# Mutations in a minibinder against an archaeal Mrr domain protein

The target was a restriction endonuclease type IV Mrr domain-containing protein from Archaea.

Target sequence: MTLSKRRGVNFEYRVAYLFERYGYSWDRSGSSLGIDLKILKNGRLHYLVSCKKTSCSDKIYLPRREVEMLSSAATQAGVKGLVCFGFKRSQVFALTTDQVQKLKGARLSYKISKGDGHPLAKILEDEARAGLGASPS

Starting binder sequence: QDEEEKKEELDELFDKAYELFMEELYKLGASFEIIYEFNDLFNENQGESYEKLLEKGYEILELVIKEQNQ

Folding the sequences together gives this model.
Amino acid sequence: MTLSKRRGVNFEYRVAYLFERYGYSWDRSGSSLGIDLKILKNGRLHYLVSCKKTSCSDKIYLPRREVEMLSSAATQAGVKGLVCFGFKRSQVFALTTDQVQKLKGARLSYKISKGDGHPLAKILEDEARAGLGASPS
Amino acid sequence: QDEEEKKEELDELFDKAYELFMEELYKLGASFEIIYEFNDLFNENQGESYEKLLEKGYEILELVIKEQNQ
Repeated sequence: MTLSKRRGVNFEYRVAYLFERYGYSWDRSGSSLGIDLKILKNGRLHYLVSCKKTSCSDKIYLPRREVEMLSSAATQAGVKGLVCFGFKRSQVFALTTDQVQKLKGARLSYKISKGDGHPLAKILEDEARAGLGASPS
Repeated sequence: QDEEEKKEELDELFDKAYELFMEELYKLGASFEIIYEFNDLFNENQGESYEKLLEKGYEILELVIKEQNQ
């Protein structure tokens, strides 16, 4: 029973490499708590990330407890929690834990459908532009 | 139209099966690692009939519990 772990590790690296392209560094958490990556900028923690991928469906079910734990850890660290996800042959999308918690779901889960997230690359491009606007010129 | 109704019915049946197994995992006191592993594996069965979902759900449940008891 290792297929799920192996598939998840490959996707985690895809997500990590995307952050690297935008000037972040990362550590794999190896977490049993659903936190897969710690994302750093200038040596400071910037995001906590859970990674989810499906090759077979157009929805991803997340246990509510997993989202709640990510949200709590991110709040304690003073950063944002992200769920980064992908579907078959898709780019990487992301939602914050706050955004995930606004999704329609069931009693024990949240559901992420295609179209719910934003391309991670666009989020990071927008963040980089906001950082440029903070320059003292 | 009839295919959209069937997809909605299959989605509702998946919701039902998902809740059944998640409740069972919580009742058994499964660790978060086991719960998340079940979740990842079970997600790949969306679109199956309810009978198949129960069959796969129990199969996955047995596997993840074996890992917990090692």

All structures and binding effects described here were computed, not measured.

Trial 1. Glu33Thr, in the binder's second helix, left predicted affinity about where it was. The glutamate had only grazed the target's Lys5 and Ser32, and the shorter, neutral threonine grazed Ser32 alone. Elsewhere, binder Glu19 and Leu41 came away from target Leu108 and Ser4, respectively, and binder Glu44 lost its salt bridge to target Arg7, all at little apparent cost. The starting design remained the parent, the best design so far and the basis for the next mutation.

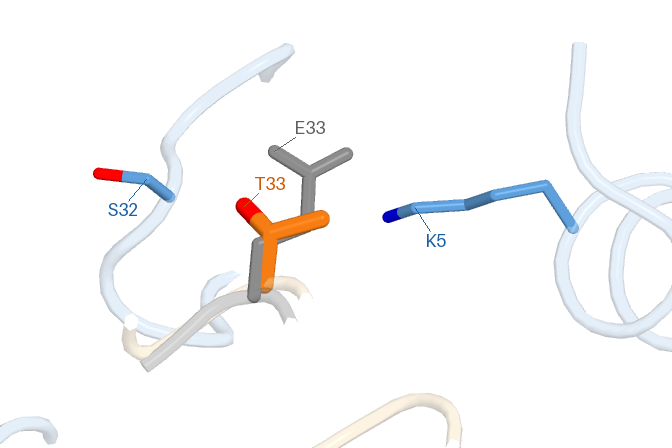
Glu33Thr beside target Lys5 and Ser32, with the old side chain in gray, the new one in orange and target residues in blue. Dashes in these pictures mark polar contacts in a single prediction; the description keeps to bonds found in a majority of the models.

Trial 2. The Asn43Ile variant, also in the second helix, showed poorer predicted binding and was dropped. The asparagine had lain against target Tyr61 and hydrogen-bonded to its backbone. Isoleucine packed against target Cys56, Ser57 and Tyr61, but its side chain cannot form that bond. Binder Asn39 also lost its packing on target Pro63, and binder Glu19 traded target Arg107 for neighbouring residues. Extra packing seemed a poor substitute for a polar partner to the target's strand.

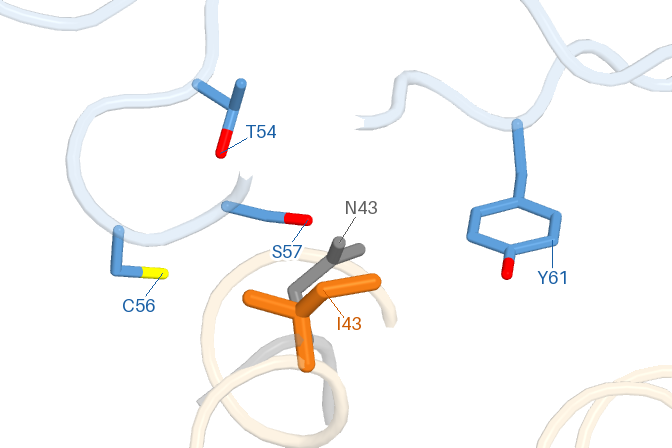
Asn43Ile with target Thr54, Cys56, Ser57 and Tyr61, the old binder superposed on the new pose.

Trial 3. Asp11Glu, in the first helix, was predicted to enhance affinity, and this variant became the parent. Aspartate had formed a salt bridge with target Lys59. Glutamate, longer by a methylene, kept that bridge, packed against the same lysine and also paired with target Lys111, so better reach was the likely benefit. The peripheral contacts lost in trial 1 disappeared here too, another sign that they were dispensable.

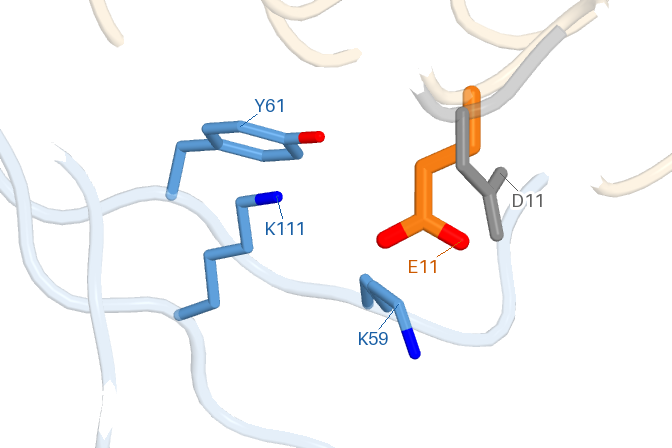
Asp11Glu with target Lys59, Tyr61 and Lys111.

Trial 4. The outcome of Glu44Leu, near the end of the second helix, was a large loss of predicted binding, and the parent stood. Glutamate had hydrogen-bonded to target Thr54 and rested against Cys56, whereas leucine kept only the Cys56 contact. Despite some gains elsewhere, binder Glu11 lost its bridge to target Lys111, and binder Met22 left target Pro63. A hydrocarbon side chain probably suited this largely polar patch badly.

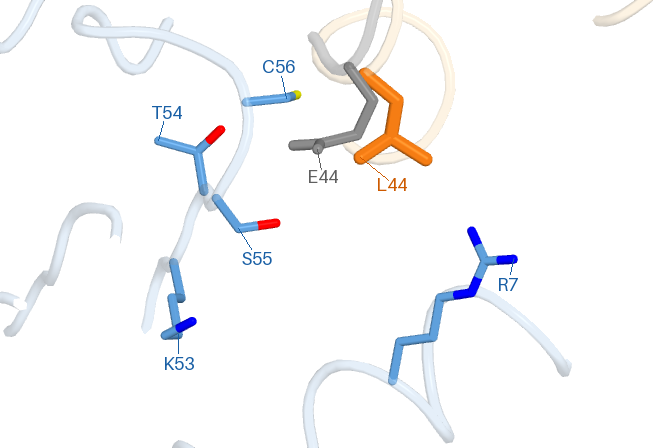
Glu44Leu with target Arg7, Lys53, Thr54, Ser55 and Cys56.

Trial 5. Glu23Tyr, in the first helix, lowered the binder's computed affinity and was not kept. Glutamate had made a salt bridge with target Arg107 and packed against Leu108 in the same loop. Tyrosine merely brushed both. The neutral ring apparently gave up a useful charge pair without finding a surface to lie on.

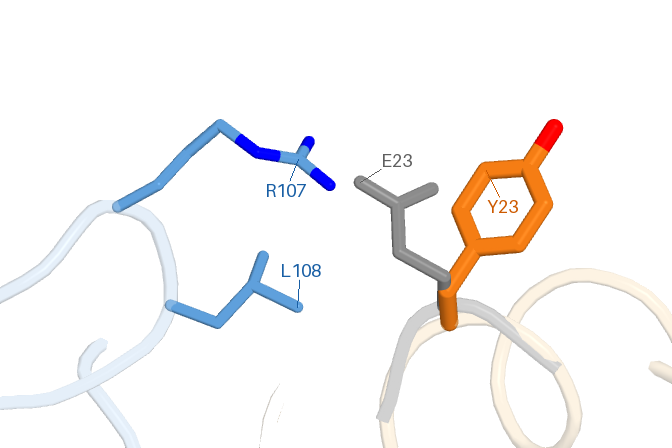
Glu23Tyr beside target Arg107 and Leu108.

Trial 6. The Tyr18Met variant showed far poorer modelled binding and was discarded. From the first helix, the tyrosine had spanned target Tyr61 and Ser109, while methionine reached only Tyr61. New packing of binder Met22 on target Leu108, and of binder Leu63 on target Leu3, did not compensate. A broad, rigid ring probably filled this space better than a slender, flexible chain.

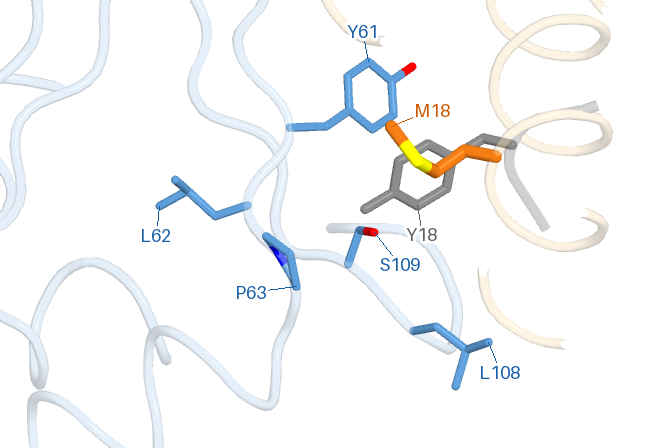
Tyr18Met with target Tyr61, Leu62, Pro63, Leu108 and Ser109.

Trial 7. Met22Trp, one helical turn further along, was classed as strongly affinity-reducing in the prediction, so methionine stayed. In the parent it had rested against target Pro63. With tryptophan the binder could not be placed reliably on the target, leaving no new contacts to interpret. The indole may simply have been too bulky for the site.

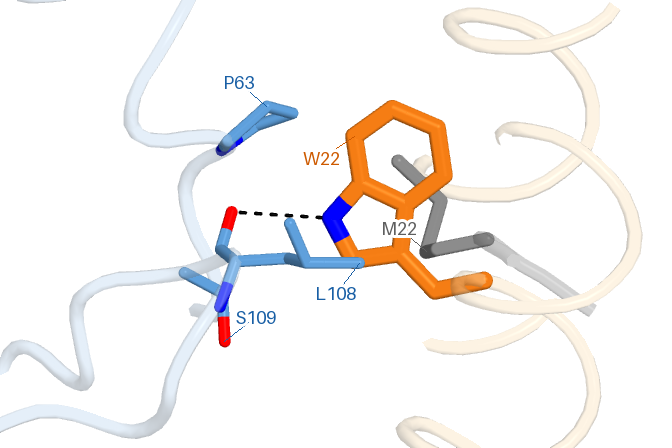
Met22Trp with target Pro63, Leu108 and Ser109.

Trial 8. The outcome of Tyr18Ser was a large predicted loss of binding, and the parent was retained. Serine still touched target Tyr61 but not Ser109, and the binder shifted on the target. Binder Asp40 lost its salt bridge to target Lys52, binder Asn39 came off target Pro63, and binder Glu19 exchanged its bridge to target Arg107 for contacts with Ala106 and Leu108. These scattered changes suggested that the tyrosine helped seat both helices.

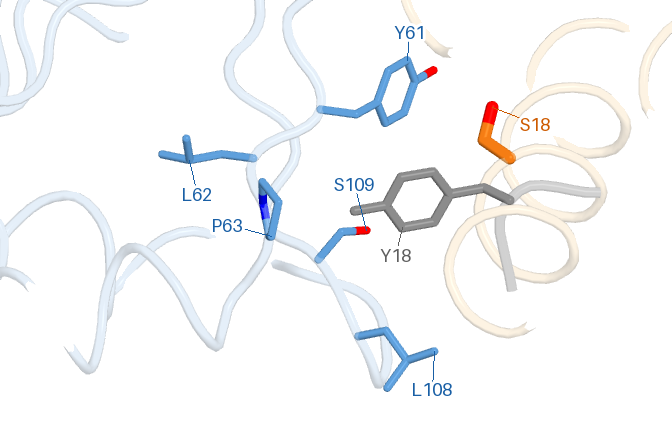
Tyr18Ser with target Tyr61, Leu62, Pro63, Leu108 and Ser109.

Trial 9. Asn39Trp, in the second helix, sharply lowered predicted affinity and was rejected. The asparagine had hydrogen-bonded to the backbone of target Tyr61 while tucked against Pro63. No dependable model of the mutant complex emerged. A plausible reading was that a large ring could not stand in for a small amide so close to the target's main chain.

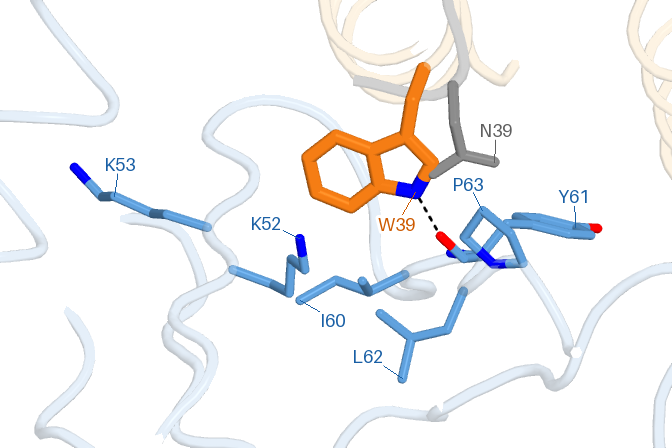
Asn39Trp with target Lys52, Lys53 and the stretch from Ile60 to Pro63.

Trial 10. The Glu19Thr variant showed essentially unchanged binding in the prediction and was not carried forward. This first-helix glutamate had formed a salt bridge with target Arg107, whereas threonine only skimmed Arg107 and Leu108. Binder Glu23 kept its own bridge to that arginine and now packed against it too, which may explain why the charge at position 19 was easier to spare.

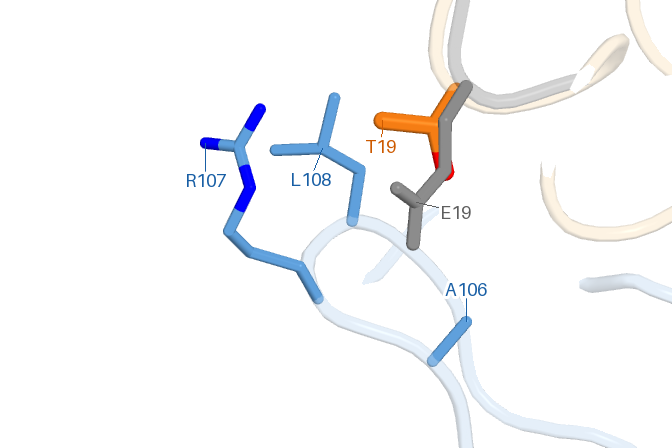
Glu19Thr beside target Ala106, Arg107 and Leu108.

Trial 11. Phe14His, in the first helix, was computed to be affinity-enhancing and joined Asp11Glu in the parent. Phenylalanine had packed against target Tyr61, which histidine hardly touched. The neighbouring binder Asp15, however, gained a backbone hydrogen bond to Tyr61 and packed against both Tyr61 and target Lys111. The smaller ring may have let Asp15 settle closer. Binder Glu19 lost its bridge to target Arg107 and binder Glu44 its hydrogen bond to target Thr54, so that bond alone was unlikely to explain trial 4.

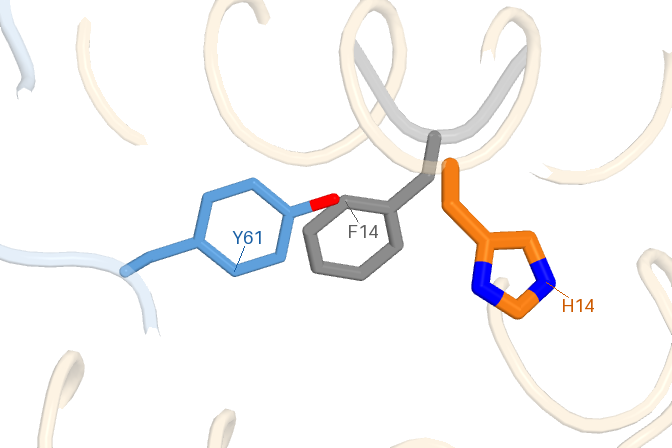
Phe14His beside target Tyr61.

Trial 12. Tyr18Ser, repeated on the new parent, resulted in a loss of predicted binding, less severe than before, and was set aside. Serine again kept contact with target Tyr61 and gave up Ser109. This time binder Gln46 lost its packing on target Ser57 and Tyr61 and its hydrogen bond to the Lys59 backbone, although binder Phe32 and Asp40 picked up contacts. In both backgrounds, removing the ring seemed to unsettle distant parts of the interface.

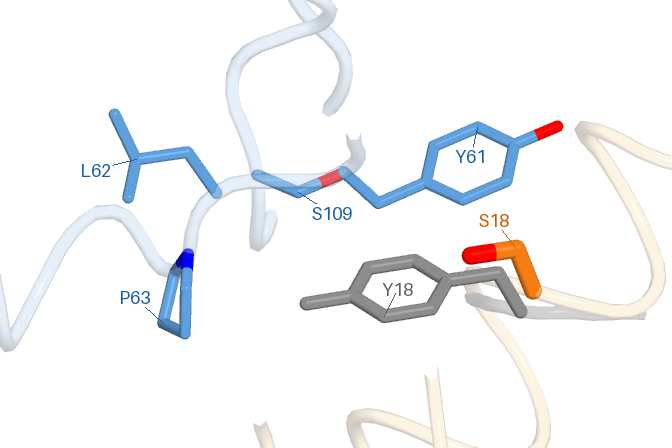
Tyr18Ser with target Tyr61, Leu62, Pro63 and Ser109.

Trial 13. Asn39Leu greatly reduced the binder's expected affinity, and asparagine was kept. The mutant had no trustworthy docked position to compare with the parent's. Leucine is close to asparagine in size, so bulk was a less likely cause than with tryptophan. The inability of its side chain to hydrogen-bond to the backbone of target Tyr61 offered an explanation common to both.

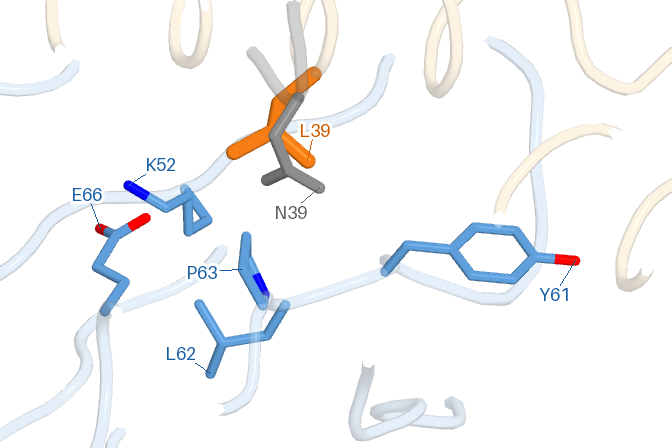
Asn39Leu with target Lys52, Tyr61, Leu62, Pro63 and Glu66.

Trial 14. The Gly47Ser variant showed better predicted binding and became the parent, retaining Asp11Glu and Phe14His. Glycine, in the loop after the second helix, had made glancing contact with target Cys56, and serine made no persistent contact at all. The contacts therefore did not explain the gain. Serine allows fewer backbone conformations than glycine and might have steadied the loop next to binder Gln46.

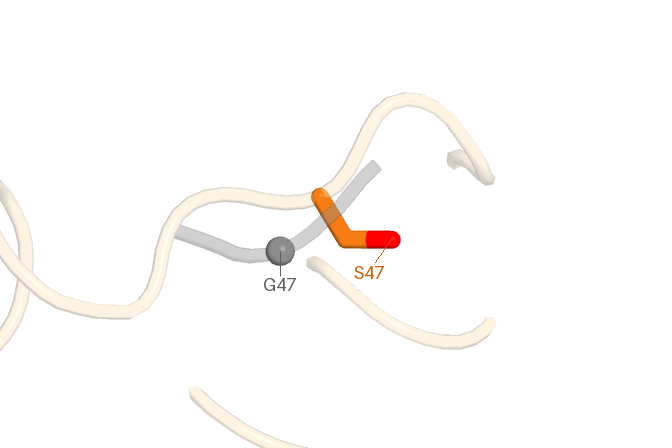
Gly47Ser, with no target residue near enough to be drawn.

Trial 15. Glu48Lys, at the next loop position, came out as affinity-neutral in the calculation and was not adopted. Neither side chain engaged the target consistently. That even a charge reversal made so little difference suggested that this position lay outside the working interface.

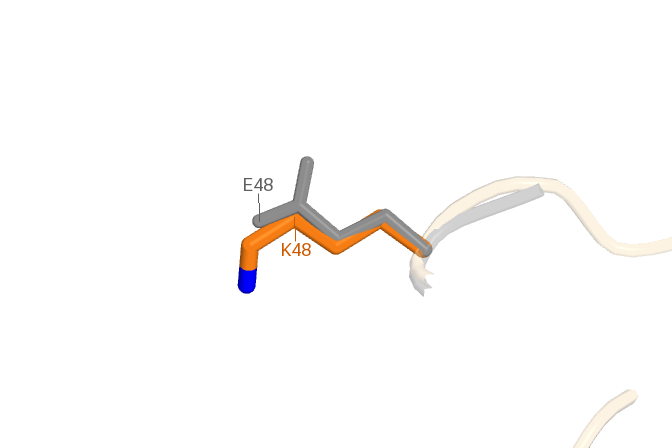
Glu48Lys, with no target residue within drawing range.

Trial 16. The outcome of Phe21Met, in the first helix, was no real change in predicted binding, and the parent stayed as it was. Neither residue had a lasting contact with the target. Binder Phe32 gained packing against target Leu33, without evident benefit. Exchanging one hydrophobic side chain for another appeared tolerable here.

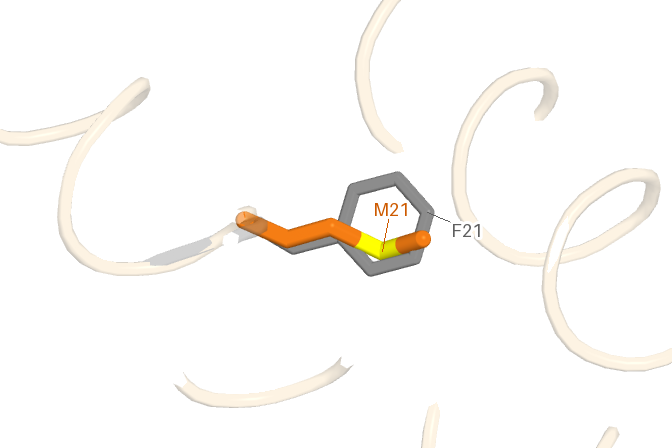
Phe21Met, with no target residue close enough to show.

Trial 17. Glu33His kept modelled affinity about the same and was not taken forward. Histidine packed against target Ser32, which glutamate had only brushed. Together with the threonine of trial 1, this pointed to a permissive position at the rim, where a little more contact counted for little.

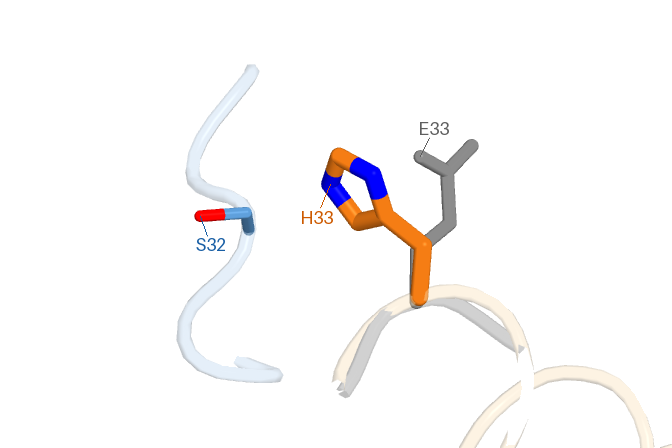
Glu33His beside target Ser32.

Trial 18. The Gln46Tyr variant showed poorer computed binding, so glutamine remained. From the binder's loop, it had hydrogen-bonded to target Ser57 and the backbone of Lys59 while packing against Ser57 and Tyr61. Tyrosine lay against target Cys56 and Ser57 and made neither bond, though binder Asn43 gained packing on target Tyr61. As in trial 2, trading hydrogen bonds for packing seemed unfavorable along this stretch.

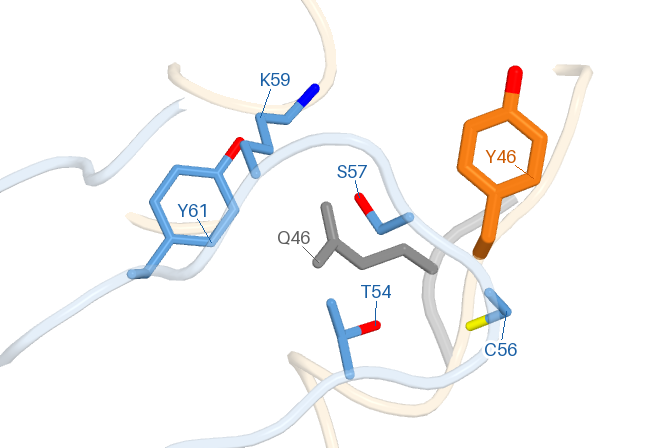
Gln46Tyr with target Thr54, Cys56, Ser57, Lys59 and Tyr61.

Trial 19. Asn39Tyr was predicted to be strongly affinity-reducing and was not kept. Tyrosine packed along target Tyr61, Leu62 and Pro63 and hydrogen-bonded to Ser109, but lacked asparagine's bond to the Tyr61 backbone. In the first helix, binder Asp15 lost its backbone hydrogen bond to target Tyr61, binder Tyr18 left target Ser109, and binder Glu19 lost its bond to the backbone of target Leu108. The ring may have crowded that helix, but the missing amide was what all the substitutions here shared.

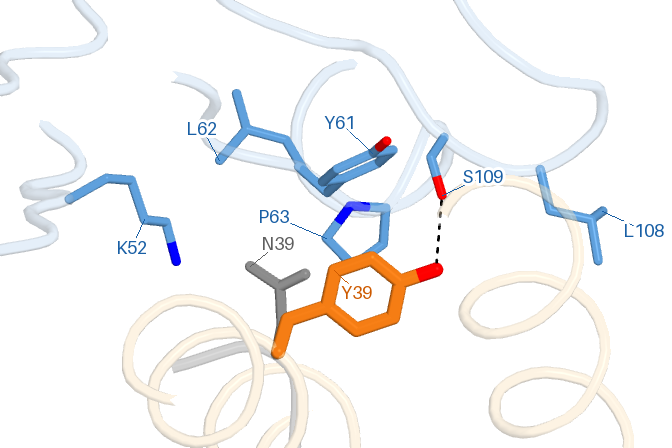
Asn39Tyr with target Lys52, Tyr61, Leu62, Pro63, Leu108 and Ser109.

The best design overall came from trial 14 and carried Asp11Glu, Phe14His and Gly47Ser. It was predicted to bind far better than the starting design, and its interface was modelled with confidence.

Final binder sequence: QDEEEKKEELEELHDKAYELFMEELYKLGASFEIIYEFNDLFNENQSESYEKLLEKGYEILELVIKEQNQ

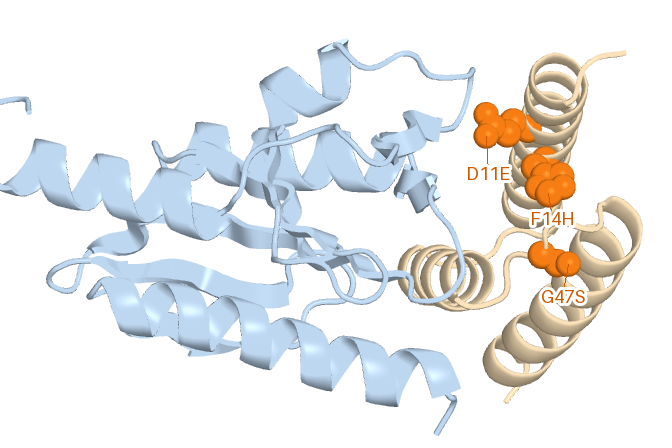
The whole final complex, with the target in pale blue, the binder in pale orange and side chains that differ from the start as orange spheres.

For this target, the predictions favored a binder that offered polar partners to the strand around target Tyr61 and the loop before it. That meant amides at binder positions 39, 43 and 46, with both asparagines bonding to the backbone of target Tyr61 and the glutamine to target Ser57 and the Lys59 backbone. Glutamate was strongly preferred to leucine at binder position 44, and in the final model it lay against target Thr54 and hydrogen-bonded to Ser55.

On the first helix, the predictions favored tyrosine at position 18, spanning target Tyr61 and Ser109, methionine at 22 against target Pro63 and Leu108, and glutamate at 23 paired with target Arg107. The final model also had salt bridges from binder Asp15 to target Lys111 and from binder Asp40 to target Lys52, along with aromatic packing by binder Tyr26, Phe32, Tyr36 and Phe42, though none of these positions was mutated.

The predicted gains came from modest changes beside this core: a longer acid at binder position 11, a smaller polar ring at 14 and serine for glycine at 47. None was among the final model's main contacts, so their benefit may have been partly indirect. Binder positions 19, 21, 33 and 48 tolerated what was tried. The predictions argued against removing the ring at 18, adding tryptophan's bulk at 22, swapping the acid at 23 for tyrosine, or putting hydrophobic or aromatic side chains in place of the hydrogen-bonding ones at 39, 43, 44 and 46, even where they added packing.